# Minibinder design against a beta/gamma crystallin domain

The target is a beta/gamma crystallin 'Greek key' domain-containing protein from Actinopteri.

Target sequence: MELFEGADFADQCVEVCEDVPFLQGRGLTKNCINSLKVYGDGAWVLYEEPNFRGRMYIVERGDYSSHVEWQAQNPNIQSIRRVVNYF

Starting binder sequence: GIEFDYISFSERNGEMLINALLESEDGRIALNLRPDDDDPSIAILNVLIEDKETKEQILFKLILSKEYIEKVKNASSPREKAKILLDFVESQ

The predicted pose of the binder on its target:
Amino acid sequence: MELFEGADFADQCVEVCEDVPFLQGRGLTKNCINSLKVYGDGAWVLYEEPNFRGRMYIVERGDYSSHVEWQAQNPNIQSIRRVVNYF
Amino acid sequence: GIEFDYISFSERNGEMLINALLESEDGRIALNLRPDDDDPSIAILNVLIEDKETKEQILFKLILSKEYIEKVKNASSPREKAKILLDFVESQ
């Protein structure tokens, strides 16, 4: 998954392949994510707070050109988790 | 009653987008309704259940029935829409 600070896949980005309890420790300059691309068939959960806390949002394979695309009212995302159990 | 921690409702090209989070006895439940990427007349309901102690998660992907699509569309508020989604989950 690629996470971008700017909308429309602009500005600083990081690539993640694992759970990240503190995203801003991975080279981001801001605490916001305004676009993202999910590769592969797995889903991810985005969290507004570190350590998988706060409001959470589910994203699946595809391109999300702004935080509105994952139905968030603000771009604050500080941790992410890969969903490993499906029913 | 059921109290949701938050609910968001929006529409994109006439299709419903709903995100809701609620606390349960044993953890959290997140509901996400959106149109299917390939066929927007199909409404996909993702249900994420997170255990409070272990933080273990299970994702259920459901297709909302036409009956429930109409019920959700006709509901008067985002809270009532989210309750209908939860009813659908419990009926499965």

Every structure and binding outcome described here was computed, and none was measured in an experiment.

1. L21W/L59Q was predicted to be severely damaging. In the starting binder, Leu21 on strand 2 lay against target Met56. Leu59 on strand 5 rested on target Val83 and Tyr86 while its backbone paired with target Asn85 and Phe87. The variant could not be placed reliably on the target, so its contacts are unknown and neither swap can be singled out.

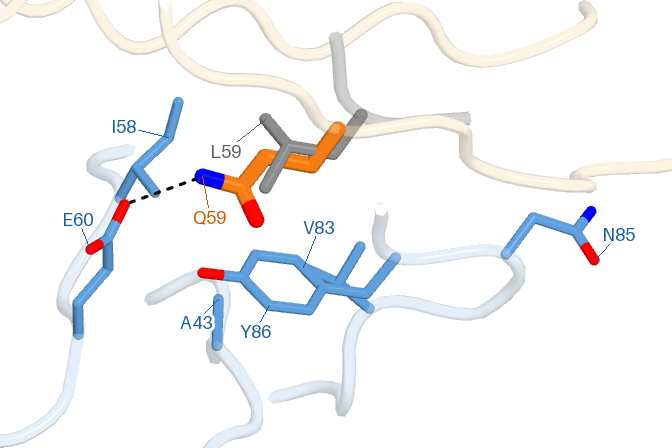
L59Q near target Val83, Asn85 and Tyr86, with the old side chain gray, the new one orange and target residues blue. In every panel, a dashed line is a polar contact in that particular model; the text follows the consensus of the predictions, so the two can differ.

2. L59N alone was also predicted to be severely damaging, and again no reliable complex emerged. Asparagine has the same backbone groups as leucine but a shorter, polar side chain. This suggests that the nonpolar contact with target Val83 and Tyr86 helped hold strand 5 in place for its backbone pairing. The starting design remained the running best.

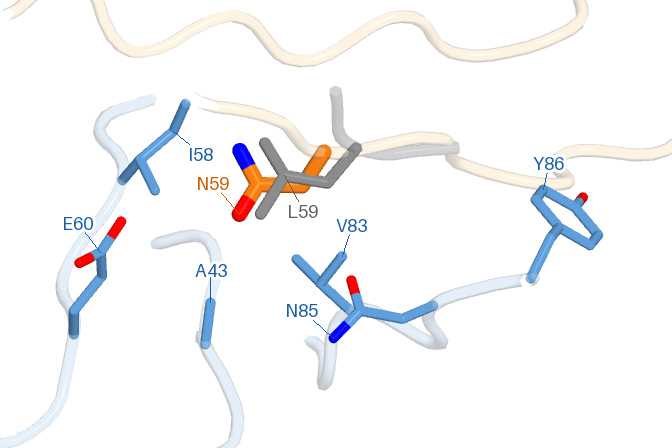
L59N beside target Val83, Asn85 and Tyr86.

3. K55R, on strand 5, was predicted to be advantageous and became the running best. Binder Lys55 had bonded to target Arg81 through its backbone. Arginine kept that bond and added one to the backbone of target Phe52. This may have outweighed both the positive charge close to target Arg53 and Arg81 and the loss of hydrogen bonds elsewhere to target Gln71 and Tyr64.

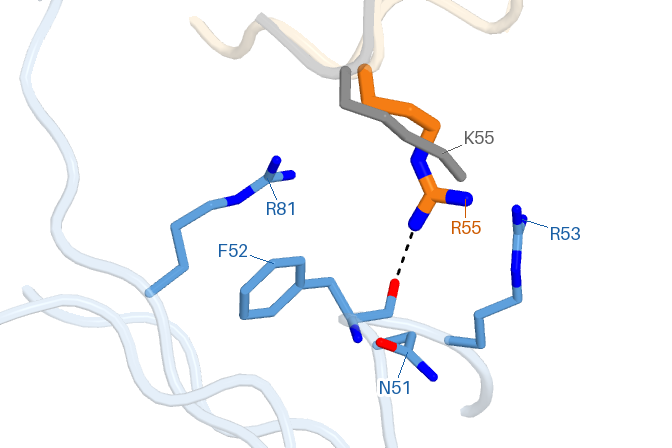
K55R with target Phe52, Arg53 and Arg81.

4. For R12P/R28H/F60Y, the predicted effect was severely damaging. Proline removed the salt bridge from binder position 12 to target Glu69 and probably strained strand 1. On strand 3, His28 still met target Met56 but lacked arginine's hydrogen bond to the backbone of target Gly54. Binder Tyr60 lay against target Phe87 as phenylalanine had. The first two swaps were the likelier causes, though neither was isolated.

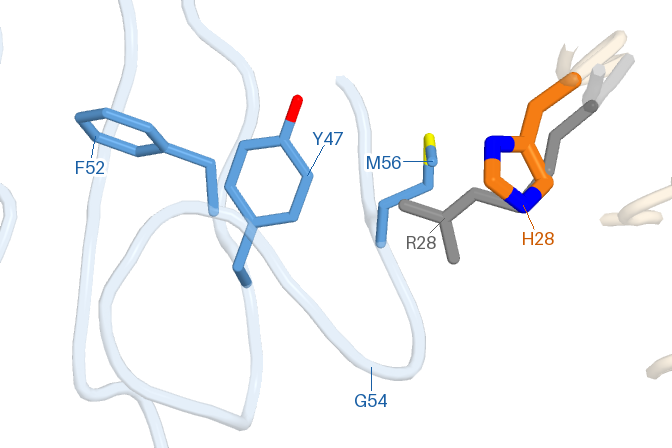
R28H with target Phe52, Gly54 and Met56.

5. R28I/I58L was predicted to be damaging. Binder Ile28 preserved the contact with target Met56, but its hydrocarbon side chain could not bond to the backbone of target Gly54. On strand 5, binder Leu58 kept the contact with target Asn85 and added Phe87. The missing hydrogen bond was the more plausible cost, and the running best stayed unchanged.

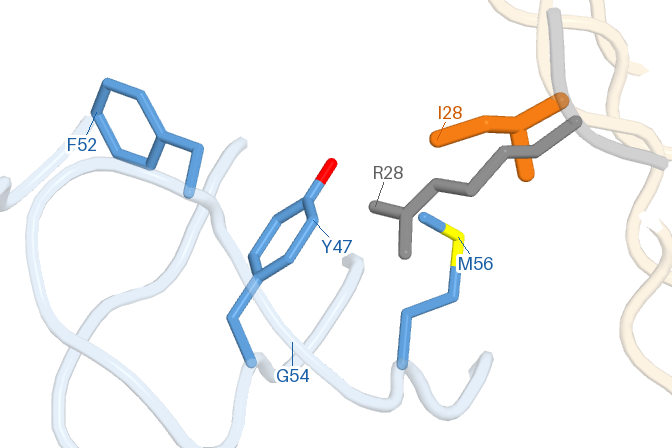
R28I with target Phe52, Gly54 and Met56.

6. The pair N32Q/D37K was predicted to be advantageous, and both swaps were carried forward. On strand 3, binder Asn32 had only grazed target Ile58, whereas the longer glutamine lay against it and hydrogen-bonded to its backbone. In a binder loop, Asp37 had made no lasting contact, while lysine reached the backbone of target Arg61. Either gain in reach could have helped.

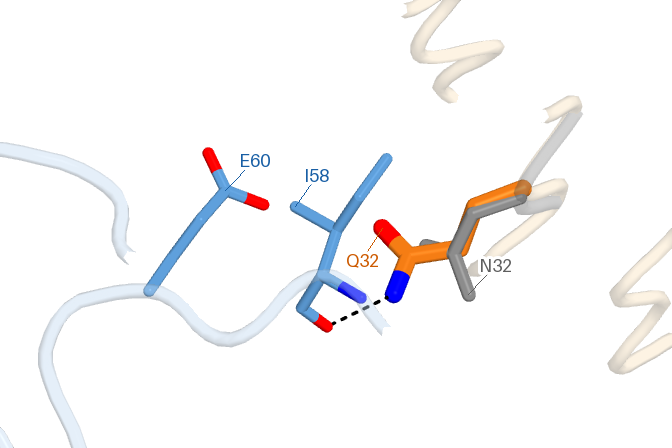
N32Q beside target Ile58 and Glu60.

7. A30V was predicted to be advantageous and gave a new running best. Binder Ala30, on strand 3, had scarcely reached target Met56. Valine met both target Met56 and Ile58, probably filling a nonpolar gap with a branched side chain well suited to a strand. Binder Asn19 also gained a bond to the backbone of target Met56, while binder Leu21 and Leu48 drew away from that methionine.

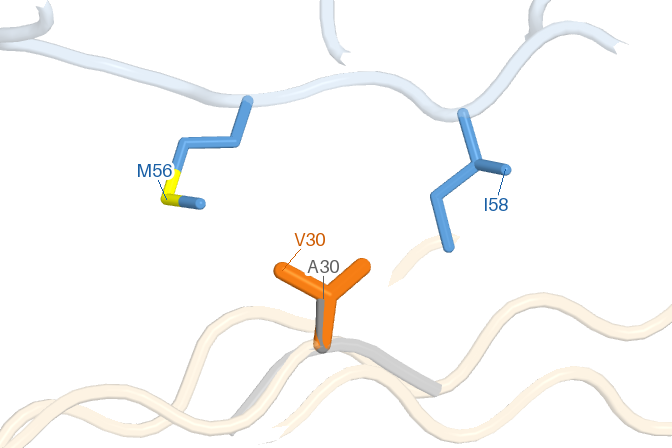
A30V with target Met56 and Ile58.

8. The prediction for I18F/L48F was severely damaging. Binder position 18, on strand 2, only brushed target Gln71 with either side chain. On strand 4, Phe48 kept leucine's contacts with target Val45 and Val83 and added Met56 and Ile58. Binder Gln57, however, lost its bond to target Tyr47 and shifted toward target Arg82, Val83 and Val84. The ring may have crowded the interface despite touching more of it, although I18F could have contributed.

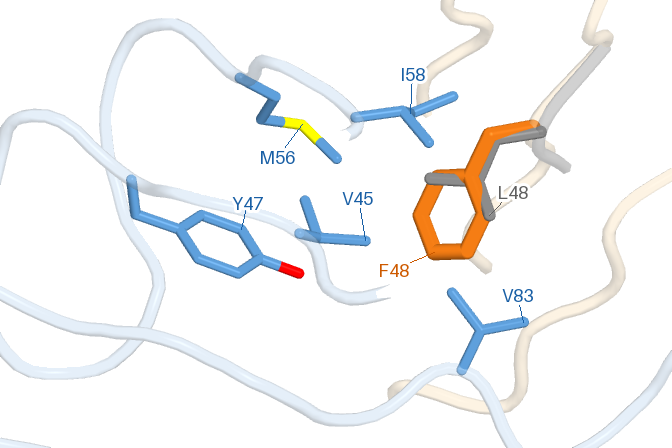
L48F among target Val45, Met56, Ile58 and Val83.

9. L21W/R55Y was likewise predicted to be severely damaging. Binder Trp21 lay against target Met56, which leucine now only skimmed. Binder Tyr55 retained the backbone bond to target Arg81 but lost the bond to target Phe52, and binder Ser8 lost its bond to target Gln71. Both variants containing Trp21 had fared badly, hinting at too much bulk there, but each included another swap.

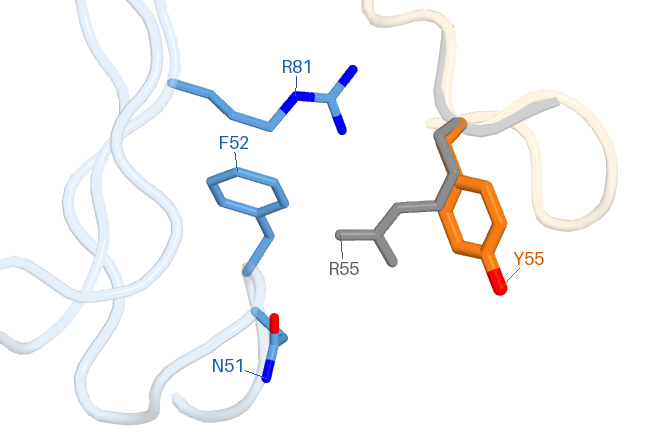
R55Y with target Asn51, Phe52 and Arg81.

10. I58V was predicted to be tolerated, with no clear change, and was not kept. Binder Val58 sat against target Asn85 and Phe87, which isoleucine had touched only lightly. This position seemed to accept modest changes of shape, making R28I the stronger suspect in variant 5.

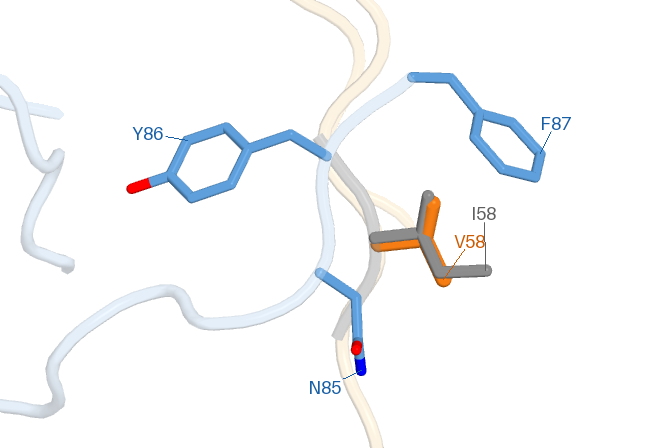
I58V beside target Asn85, Tyr86 and Phe87.

11. Y6D/Q57L, predicted to be advantageous, became the running best. On strand 1, binder Tyr6 had contacted target Arg55, Tyr57, Gln71 and Gln73. Aspartate kept only target Arg55, but formed a salt bridge with it. On strand 5, binder Leu57 traded glutamine's hydrogen bond to target Tyr47 for nonpolar contact with target Val45, while still lying against target Arg81 and bonding through its backbone to target Asn85. Charge pairing and better nonpolar burial were both plausible benefits.

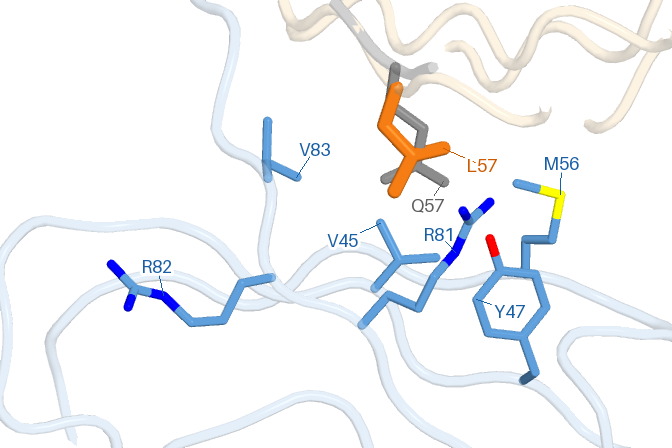
Q57L with target Val45, Tyr47 and Arg81.

12. The reversal L57Q was predicted to be damaging. Binder Gln57 recovered the bond to target Tyr47 but gave up target Val45. Binder Arg28 and Arg55 also lost their bonds to the backbones of target Gly54 and Phe52, respectively. Because Asp6 stayed in place, this variant isolated the value of leucine, which was retained. Nonpolar contact here appeared to be worth more than the hydrogen bond.

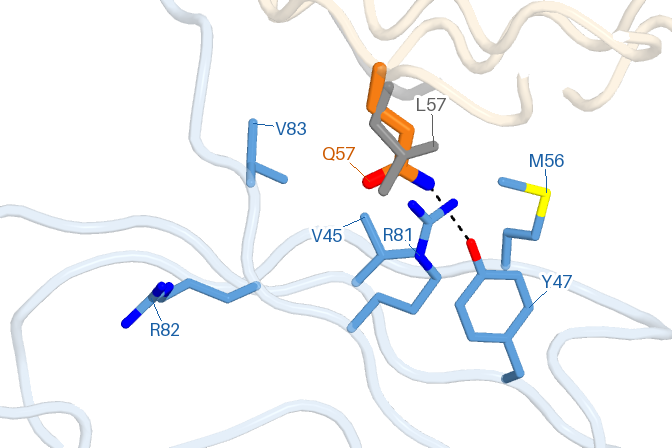
L57Q with target Val45, Tyr47 and Arg81.

13. Q32D/K37N/I69K was predicted to be damaging. Binder Asp32 still touched target Ile58, but exchanged the bond to its backbone for one to target Gln71. Binder Asn37 no longer reached target Arg61, and position 69 on the binder's first helix had no lasting target contact before or after. Binder Arg34 and Asn46 both let go of target Glu60. An aspartate near that glutamate may have been repelled, though the three swaps were not separated.

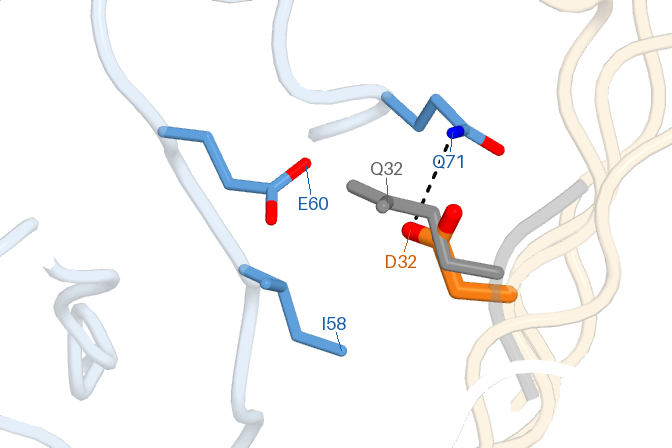
Q32D with target Ile58, Glu60 and Gln71.

14. With R12I/R28F, the predicted result was severely damaging. Binder Ile12 could not form the salt bridge to target Glu69. Binder Phe28 stayed against target Met56 but lost arginine's bonds to the backbones of target Phe52 and Gly54. Every replacement of Arg28 had now kept the methionine contact, lost backbone bonding and fared worse. That pointed to a need for a long hydrogen-bond donor, although other swaps always came along.

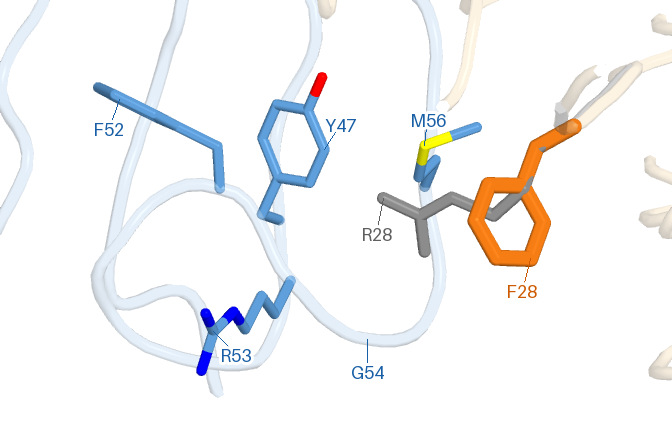
R28F with target Phe52, Gly54 and Met56.

15. L48Q by itself was predicted to be severely damaging. Binder Gln48 touched target Val45 and Ile58 just as leucine had, so its partners alone did not explain the result. Burying a polar amide between hydrocarbon side chains probably cost hydration without offering a bond in return. Elsewhere, binder Lys37 and Arg55 lost their bonds to the target backbone.

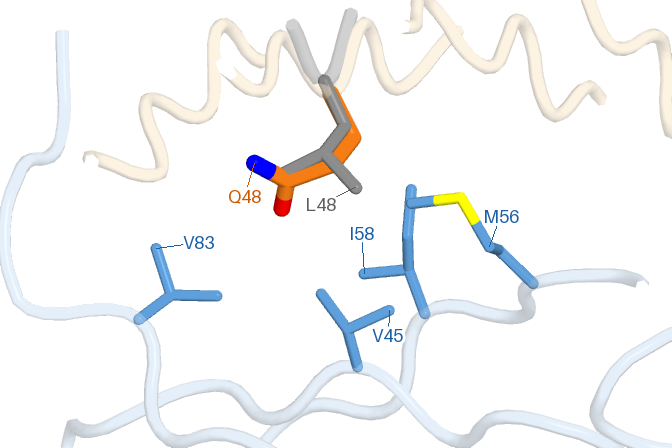
L48Q among target Val45, Met56, Ile58 and Val83.

16. E3Q/K37N was predicted to be tolerated and left the running best in place. Binder loop position 3 had no lasting target contact in either form. Binder Asn37 only brushed target Arg61, losing lysine's hydrogen bond at no evident cost. By inference, position 32 was the likelier source of both the gain in variant 6 and the loss in variant 13.

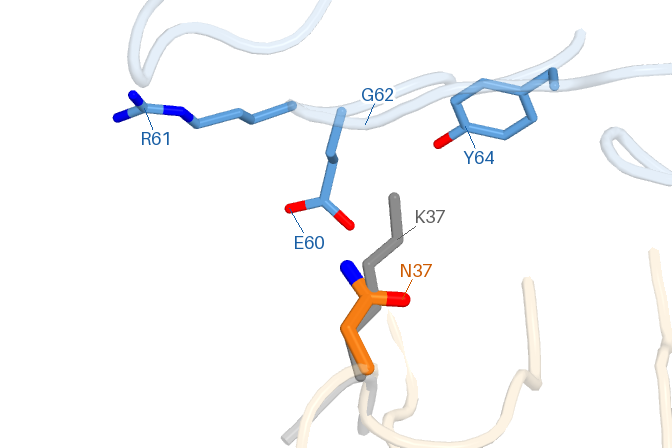
K37N near target Glu60, Arg61 and Tyr64.

17. V30I/E50Y was predicted to be severely damaging. Binder Ile30 kept valine's contacts with target Met56 and Ile58. On strand 4, binder Glu50 had hydrogen-bonded to target Tyr47, rested against target Met56 and formed a salt bridge with target Arg81. Tyrosine retained only a glancing contact with Arg81. Losing the carboxylate was the likelier cause, though crowding by the larger Ile30 could not be excluded.

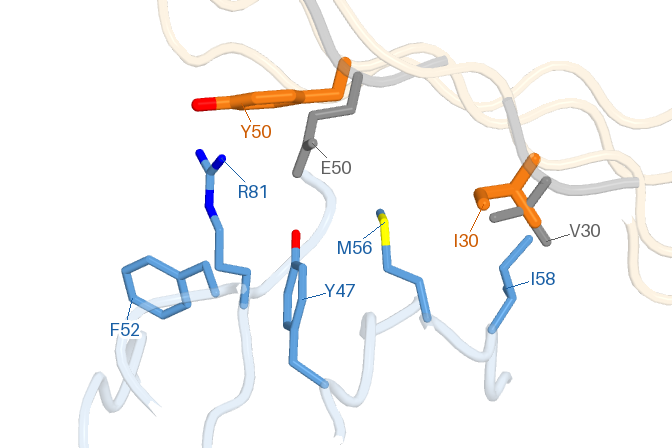
E50Y and V30I with target Tyr47, Met56, Ile58 and Arg81.

18. The triple swap S8N/L17F/R55Q was predicted to be advantageous and was carried forward whole. On strand 1, binder Asn8 lay against target Gln71, replacing serine's bond to its backbone. On strand 2, Phe17 offered the same glutamine a broader surface than leucine had. Binder Gln55 kept the backbone bond to target Arg81 and shed the like charge beside it, while giving up the bond to target Phe52. Closer fit and reduced repulsion could each have helped, but no swap was tested alone.

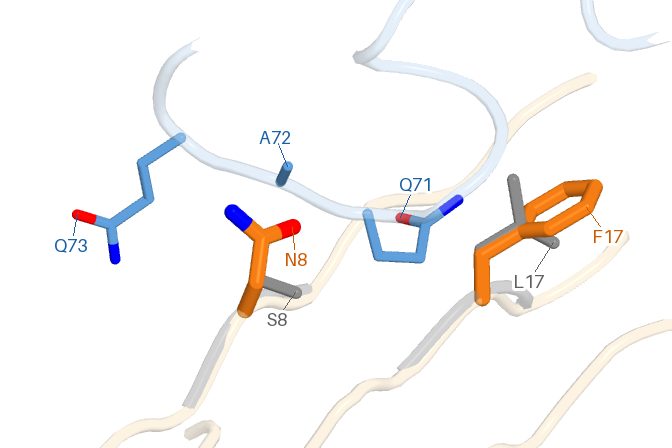
S8N and L17F with target Gln71, Ala72 and Gln73.

19. R34V, on strand 3, was predicted to be tolerated and was not adopted. Binder Arg34 had formed a salt bridge with target Glu60, whereas valine only grazed target Gln71. The bridge apparently added little, perhaps because binder Asn46 and Lys61 also engaged that glutamate.

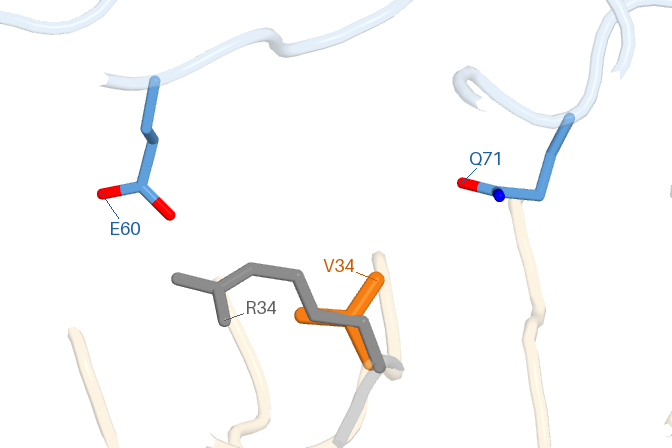
R34V with target Glu60 and Gln71.

The best design overall was variant 18, which carried Y6D/S8N/L17F/A30V/N32Q/D37K/K55Q/Q57L relative to the start. It was predicted to be far better than the starting binder, and its interface was modelled with confidence.

Final binder sequence: GIEFDDINFSERNGEMFINALLESEDGRIVLQLRPDKDDPSIAILNVLIEDKETQELILFKLILSKEYIEKVKNASSPREKAKILLDFVESQ

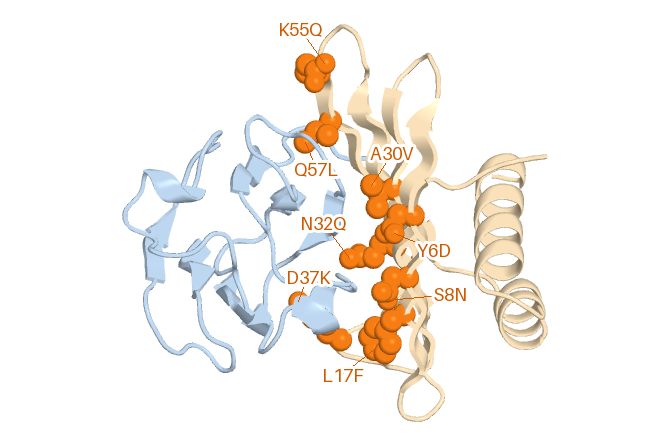
The final complex, with the target pale blue, the binder pale orange and side chains that differ from the start shown as orange spheres.

The predictions favor a binder sheet that covers target Val45, Met56, Ile58, Val83 and Tyr86 with moderately sized aliphatic side chains: valine at binder position 30 and leucine at 48, 57 and 59. Single swaps supported each of these choices. Strand 5 should also keep its backbone pairing with target Asn85 and Phe87.

Around that center, the predictions favor binder Arg28 reaching the backbones of target Phe52 and Gly54, Gln32 reaching the backbone of target Ile58, and Glu50 engaging target Tyr47 and Arg81. Binder Asp6 opposite target Arg55, Asn8 and Phe17 against target Gln71, and neutral Gln55 beside target Arg81 also belonged to favored combinations. All of these polar and peripheral preferences rest on grouped swaps and are less certain. Binder positions 3, 34, 37 and 58 showed some latitude.

The clearest thing to avoid is a polar amide at binder position 48, 57 or 59. Larger aromatic rings at 21, 48, 50 or 55, aspartate at 32, and replacements of Arg12 or Arg28 appeared only in disfavored combinations. Overall, the predictions favor a closely fitted nonpolar center, with hydrogen bonds and complementary charges at its rim.